Designing a Minibinder Against a Kitasatospora DUF397 Domain

The chemical problem at this site was to cover a mixed surface, where hydrophobic side chains on strands lay beside loops bearing charges, prolines and backbone polar groups. Burying nonpolar surface generally pays, while burying a polar group without a partner costs. The target was a DUF397 domain-containing protein from Kitasatospora, possibly just one domain of it, and the binder was a helical minibinder of 93 residues. All structures and effects on binding described here were predicted by computation rather than measured.

Target sequence: MPTQIPAPGTDRATWHKARASSGTGGCVEVADFGDLVAVRDSKDLQRPPHLYPRNAWRDFTSRLRALGAVPFTTGQIQVTITADGTIALHDLIHHMAPHHYTAFEWDCFLDGVRSLEPELACA

Starting binder: SLRRRIRRQLRELKRQLREDGIKIPRSILEFMDKVPKMTLREIKEAIKGMSSEDKYFGLRVYLAAERAVVEAEEEFGYEINEEVYEALLAAEQ

Modelled complex:
């Protein structure tokens, strides 16, 4: 490990993914900015992240943990299954382009949520 | 230059929001004009004082600026910490 100084990310966003998400082409990534939580698709960084109020993301992940399945809506955040079996995450207030995840990518995220990985819920 | 990269990322952000039908508040447009002369730390600090509605857009501006810094680091081949950032901004006047 050659790095001996603080990472340049002291003023940078810190993105977290579920522990199970290694080895995929993409994953759900979450960054905690306090009042807002950023959510992106690591395989498509040109697509703007979604920004949700912390309480909205907390409510969404709590509902996801309780249900263990999609689709559903929690206020501003909707998750659906598309015709080809991918999972679409929608921001119903700001209408940003939805994120699309493979079922495998989503299952990895769900595993992290159900395992209570703290960085994913931003509780 | 770093300022030029930041301006490009901000133009791209404006385009993306326009395509999605999202109107950018005038206060945020004024903020964006200042951003190419600001460090990431200063941008984050400015966001703390914004209204809840403006914080949404301020954070998008921060993420755009951060992307420009990452692109610059990849091209320049060195880390852009706060001291280097300030030096690069000063060199552009």

The starting binder met the target mainly through helix 4, with help from helices 1 and 3. Each step made substitutions in the binder and was compared with the baseline, the best design up to that point.

1. The binder with Arg41→Asn, Tyr62→Trp and Val69→Thr was predicted to be comparable to the baseline, which was kept. In helix 4, Tyr62 had hydrogen-bonded to the backbone of target Asp11 and Ala13. Trp gave up those bonds but lay against a wider patch, including target Ile5 and Pro6, while Asn41 lost its contact with target Asp11. Gains and losses may have cancelled.

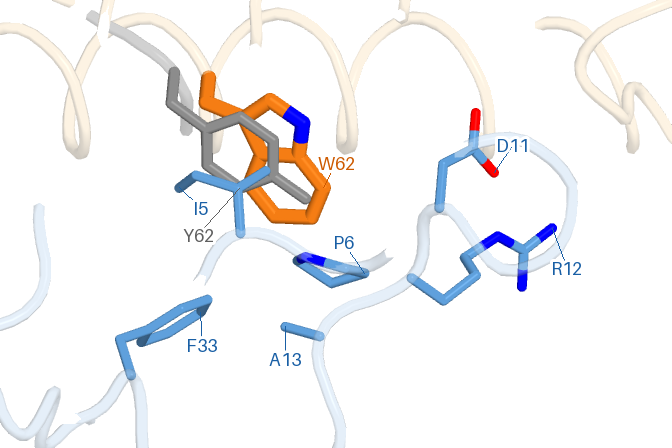
Binder Tyr62→Trp, with the old side chain in gray, the new one in orange and target Ile5, Pro6, Asp11, Arg12, Ala13 and Phe33 in blue. Each close-up shows one of several predicted models, with close polar atoms joined by dashes; only those that persist from model to model count as bonds in the text.

2. Predicted engagement of the target by the Gln16→Phe variant intensified, and it became the baseline. In helix 1, Gln16 had touched only target Pro48, whereas Phe also covered Gln46 and Arg47. Its flat ring probably suited the proline and the neighboring loop surface. Nearby, binder Gln9 gained a hydrogen bond to target Gln46, and binder Asp20 gained one to the backbone of target Ala97.

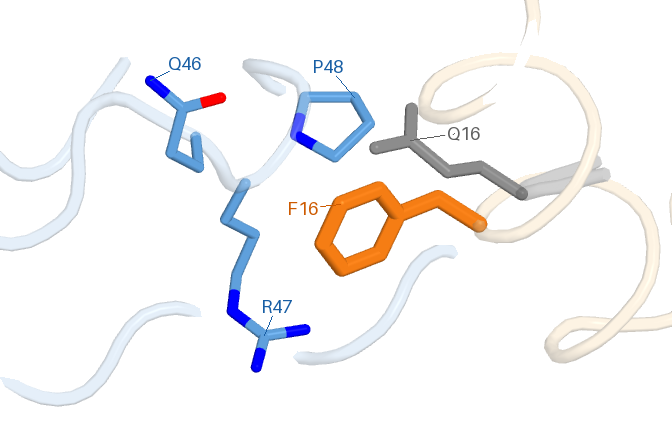
Binder Gln16→Phe beside target Gln46, Arg47 and Pro48.

3. Applied to the baseline, Leu13→Phe, Lys44→Glu and Leu63→Phe strongly disfavored predicted binding and were discarded. Phe13 stayed on target Pro48, and Phe63 reached beyond target Phe33 to Trp15, Ala38 and Pro49, but binder Tyr62 lost contact with target Phe33. Glu44, in helix 3, put a negative charge near target Asp11. Repulsion and crowding were both plausible causes.

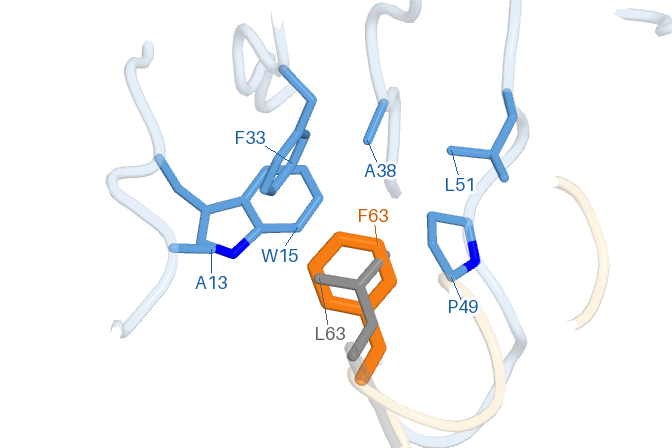
Binder Leu63→Phe among target Ala13, Trp15, Phe33, Ala38, Pro49 and Leu51.

4. The predicted effect of Tyr62→Phe on binding was neutral, so Tyr stayed. Removing the hydroxyl removed both hydrogen bonds to the target backbone, but the ring still rested against target Asp11, Arg12 and Phe33. As with Trp, this suggested that the ring mattered more than the hydroxyl.

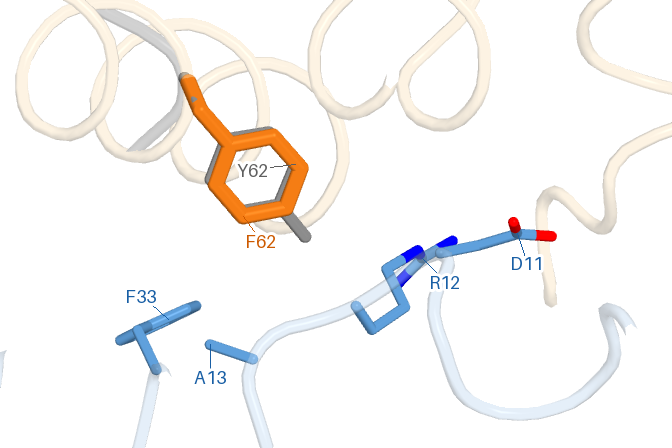
Binder Tyr62→Phe with target Asp11, Arg12, Ala13 and Phe33.

5. The binder carrying Phe16→Leu, Glu66→Asp and Glu82→Lys was predicted to match the baseline and did not replace it. Leu16 retained only target Pro48. In helix 4, Asp66 kept the hydrogen bond from Glu to the backbone of target Ala13 and added a salt bridge with target Arg12. Lys82 removed a like charge near target Asp11. These changes may have offset the reduced coverage at position 16.

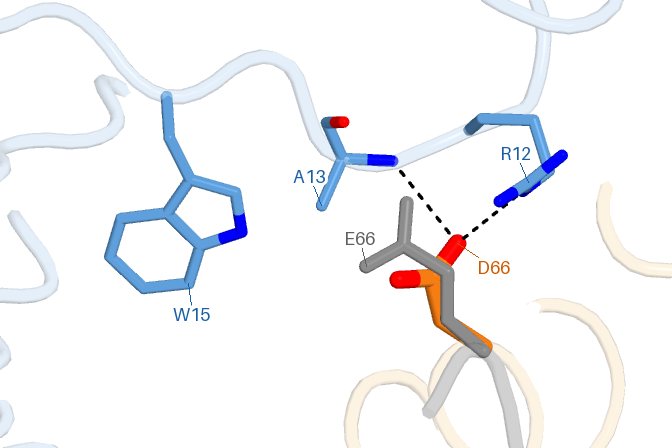
Binder Glu66→Asp near target Arg12, Ala13 and Trp15.

6. Modelled engagement by the Glu66→Ile variant waned sharply, and Glu was retained. Ile still touched target Arg12 but could not hydrogen-bond to the Ala13 backbone. Binder Tyr62 lost its bond to that residue too, and the binder shifted on the target. The carboxylate had apparently helped to fix its position.

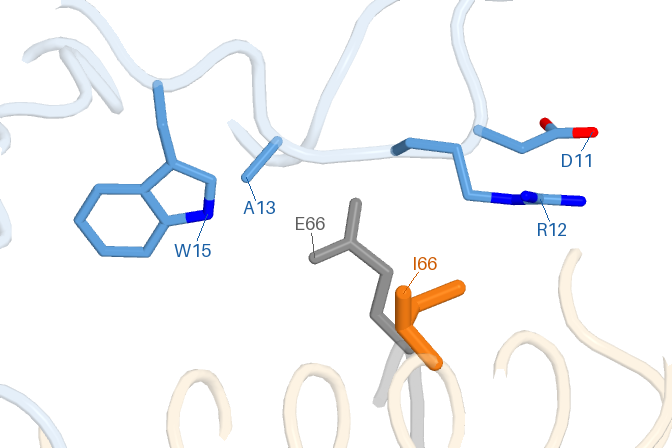
Binder Glu66→Ile with target Asp11, Arg12, Ala13 and Trp15.

7. Together, Lys44→Ser, Tyr62→Gln and Val69→Gln disfavored predicted binding and were dropped. Gln69 gained contact with target Arg12, but the short Ser44 hardly reached target Asp11, and Gln62 only grazed target Asp11 and Phe33. The result fitted a preference for a ring at position 62, although that substitution was not isolated.

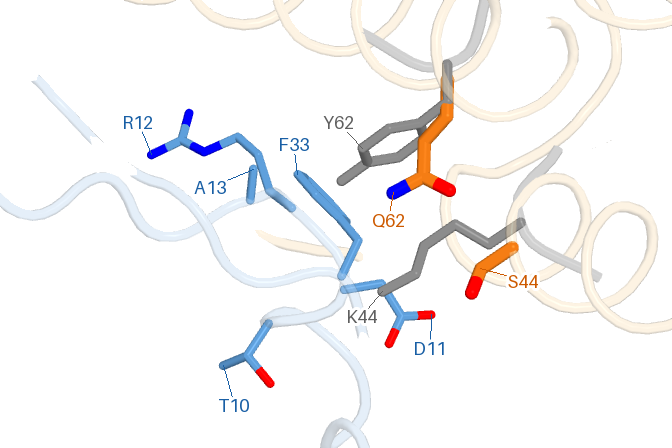
Binder Tyr62→Gln and Lys44→Ser near target Thr10, Asp11, Arg12, Ala13 and Phe33.

8. The computed effect of Arg41→Glu, Leu59→Ile and Glu73→Leu was severely detrimental, leaving the baseline unchanged. Ile59, in helix 4, kept the contacts of Leu with target Phe33, Leu36 and Leu51. However, Glu41 left target Asp11, Leu73 gave up the salt bridge with target Arg12, and the binder moved. Lost charge complementarity may have contributed, as may the branching of Ile close to the helix backbone.

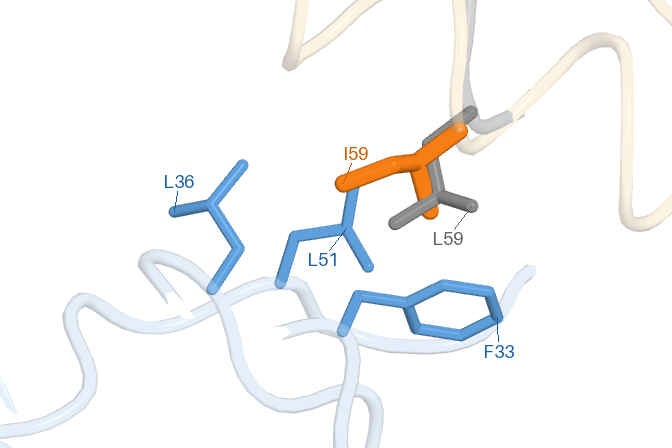
Binder Leu59→Ile against target Phe33, Leu36 and Leu51.

9. The binder with Leu59→Lys was predicted to be far weaker than the baseline and was set aside. Lys formed a salt bridge with target Asp35 and a hydrogen bond to the Phe33 backbone, but of the three hydrophobic side chains it packed against only Leu36. The new polar bonds apparently could not repay the lost nonpolar burial.

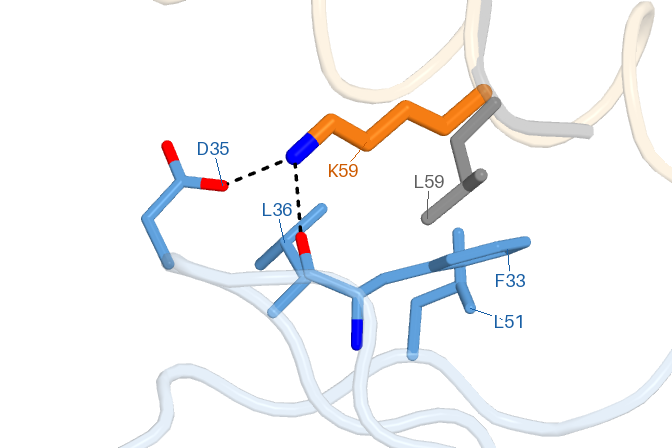
Binder Leu59→Lys with target Phe33, Asp35, Leu36 and Leu51.

10. Predicted engagement by the Phe16→Tyr variant persisted essentially unchanged, and Phe was kept. Both rings covered target Gln46, Arg47 and Pro48. The added hydroxyl found no new partner and seemed to cost nothing.

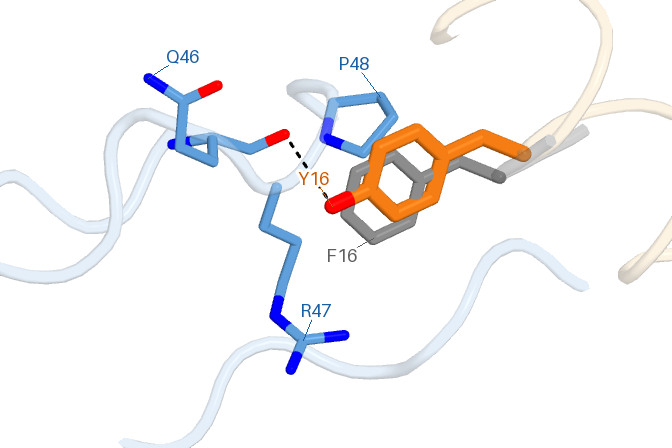
Binder Phe16→Tyr beside target Gln46, Arg47 and Pro48.

11. Applied to the baseline, Leu59→Phe disfavored computed binding and was not adopted. The ring touched target Phe33 and Leu36 but lost Leu51. Hydrophobicity alone therefore seemed insufficient, and the shape of Leu probably fitted this patch better.

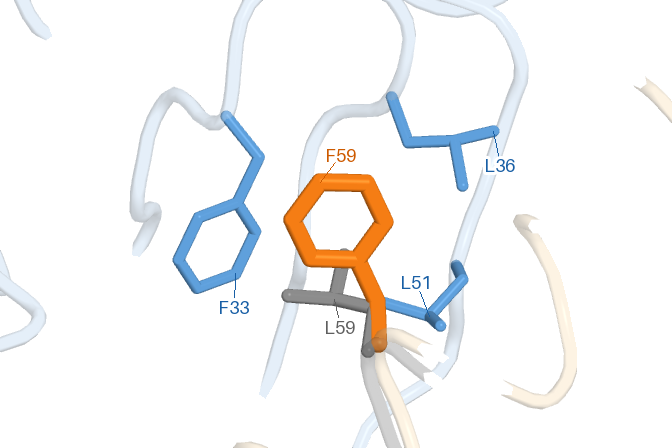
Binder Leu59→Phe against target Phe33, Leu36 and Leu51.

12. The modelled effect of Leu13→Met was neutral, and the baseline stood. This helix 1 position lost its contact with target Pro48, and the bond from binder Gln9 to target Gln46 disappeared. Neither interaction appeared essential.

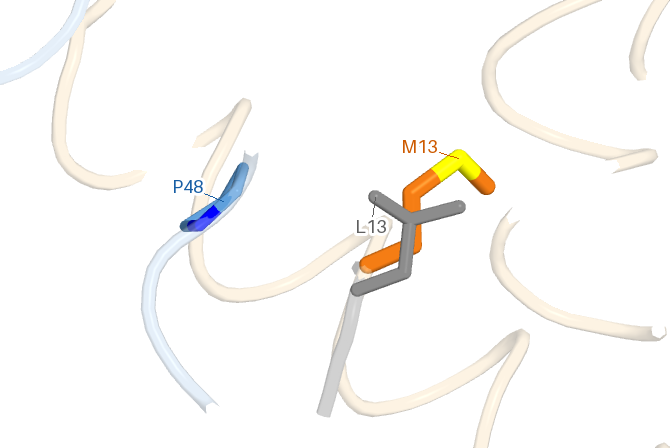
Binder Leu13→Met near target Pro48.

13. The binder with Glu66→Trp was predicted to be much weaker than the baseline and was discarded. Like Ile, Trp touched target Arg12 but lost the bond to the Ala13 backbone, and the binder again shifted. Binder Tyr62 also lost its bond to target Asp11. Added bulk did not seem able to replace the carboxylate.

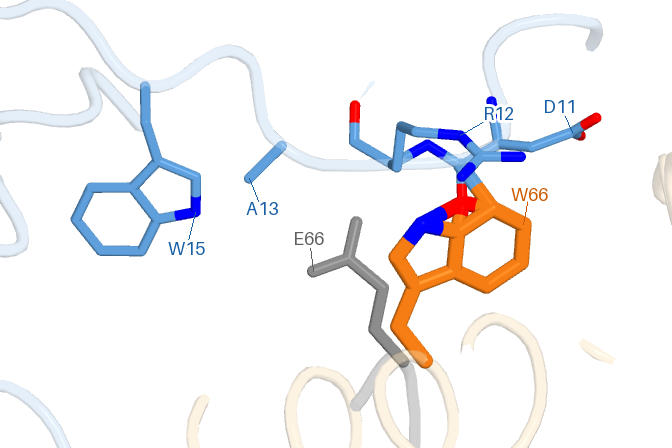
Binder Glu66→Trp with target Asp11, Arg12, Ala13 and Trp15.

14. Computed engagement by the Arg60→Tyr variant intensified, making it the new baseline. In helix 4, Tyr preserved the hydrogen bond to the backbone of target Pro49 and the contacts with Leu51 and Met96. It added packing against target Pro48 and Pro49, and binder Leu63 also reached Pro49. A ring probably suited this largely nonpolar surface better than a flexible, charged chain.

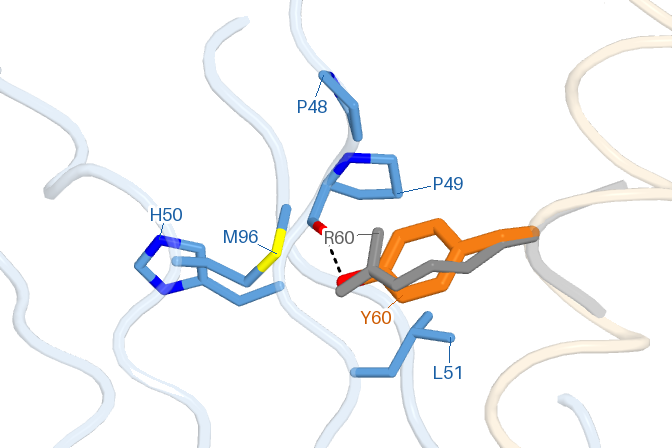
Binder Arg60→Tyr among target Pro48, Pro49, His50, Leu51 and Met96.

15. On this baseline, Glu66→Leu disfavored predicted binding and was dropped. Leu touched target Pro8 instead of Arg12 and Ala13, and binder Tyr62 lost its hold on target Ala13 and Phe33. Once more, a hydrophobic replacement had forfeited the backbone hydrogen bond, the likely common cause.

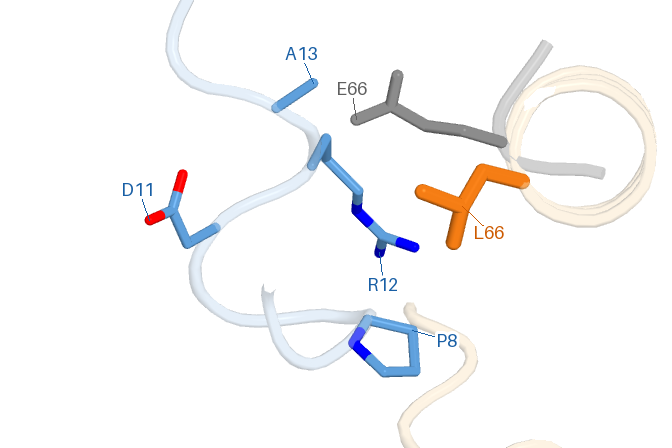
Binder Glu66→Leu near target Pro8, Asp11, Arg12 and Ala13.

16. The predicted effect of Lys44→Arg, Glu73→Gln and Asn81→Phe was neutral, and none was carried forward. Arg44 traded a salt bridge with target Asp11 for a hydrogen bond to its backbone. Gln73 likewise traded its salt bridge with target Arg12 for a hydrogen bond, while binder Glu66 gained a salt bridge there. Phe81 made no lasting contact. Keeping polar partners for both target residues may have been enough.

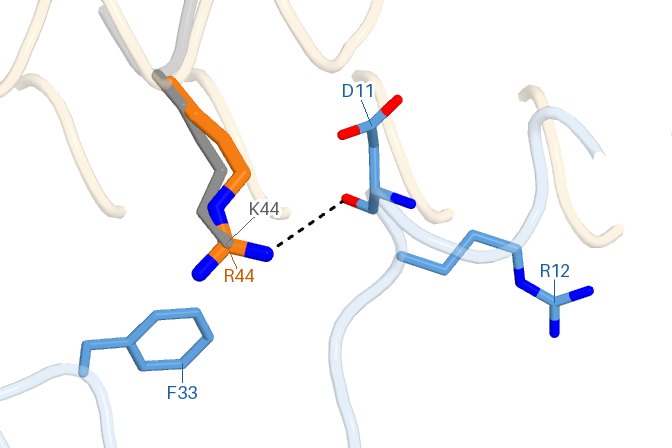
Binder Lys44→Arg with target Asp11, Arg12 and Phe33.

17. The binder with Asn81→Thr was predicted to be comparable to the baseline, so Asn remained. Neither side chain at this loop position held a steady contact with the target, which probably explained the indifference.

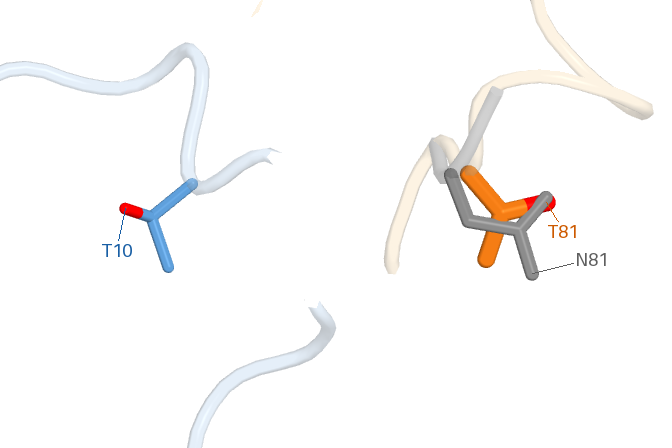
Binder Asn81→Thr near target Thr10.

18. Predicted engagement by the variant with Lys14→Arg, Tyr60→His and Glu66→Asp intensified, and all three were adopted. Position 14 had no stable target contact before or after. His60 kept packing against target Pro49 and Leu51 but lost Pro48, Met96 and the backbone bond. Asp66 kept its bond to target Ala13 and added a salt bridge with Arg12, against which binder Leu40 and Val69 now packed. This may have helped, but Asp66 had also appeared in the neutral step 5, and no single substitution could be credited.

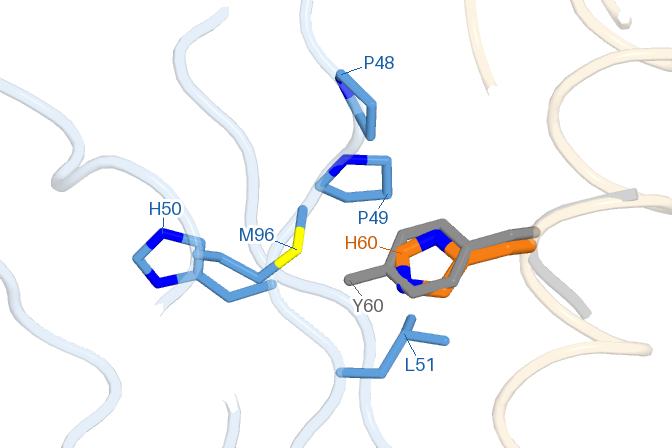
Binder Tyr60→His among target Pro48, Pro49, His50, Leu51 and Met96.

That design was the best overall, carrying Lys14→Arg, Gln16→Phe, Arg60→His and Glu66→Asp relative to the start. It was predicted to bind far better than the starting binder, and its interface was modelled with confidence.

Final binder: SLRRRIRRQLRELRRFLREDGIKIPRSILEFMDKVPKMTLREIKEAIKGMSSEDKYFGLHVYLAADRAVVEAEEEFGYEINEEVYEALLAAEQ

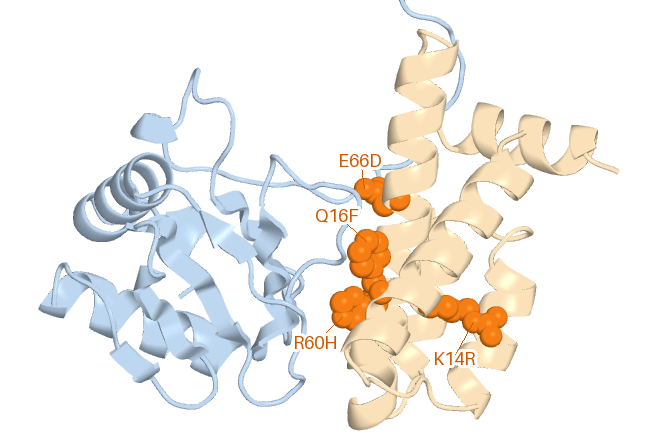
The whole final complex, with the target in pale blue, the binder in pale orange and side chains that differ from the start as orange spheres.

The predictions favored an interface carried by helix 4 and supported by helix 1. Binder position 59 preferred Leu against target Phe33, Leu36 and Leu51, and position 66 preferred Asp or Glu, bonded to the target Ala13 backbone beside Arg12. Rings suited binder positions 16 (Phe or Tyr, over target Gln46 to Pro48), 60 (Tyr, or His in the final combination, against target Pro49 and Leu51) and 62 (against target Asp11 and Phe33). The clearest things to avoid were hydrophobic residues at 66 and Lys or Phe at 59. More tentatively, since the evidence came from combined substitutions, the predictions favored keeping a polar partner for target Arg12 at binder position 73 and keeping acidic side chains away from target Asp11 at binder positions 41 and 44.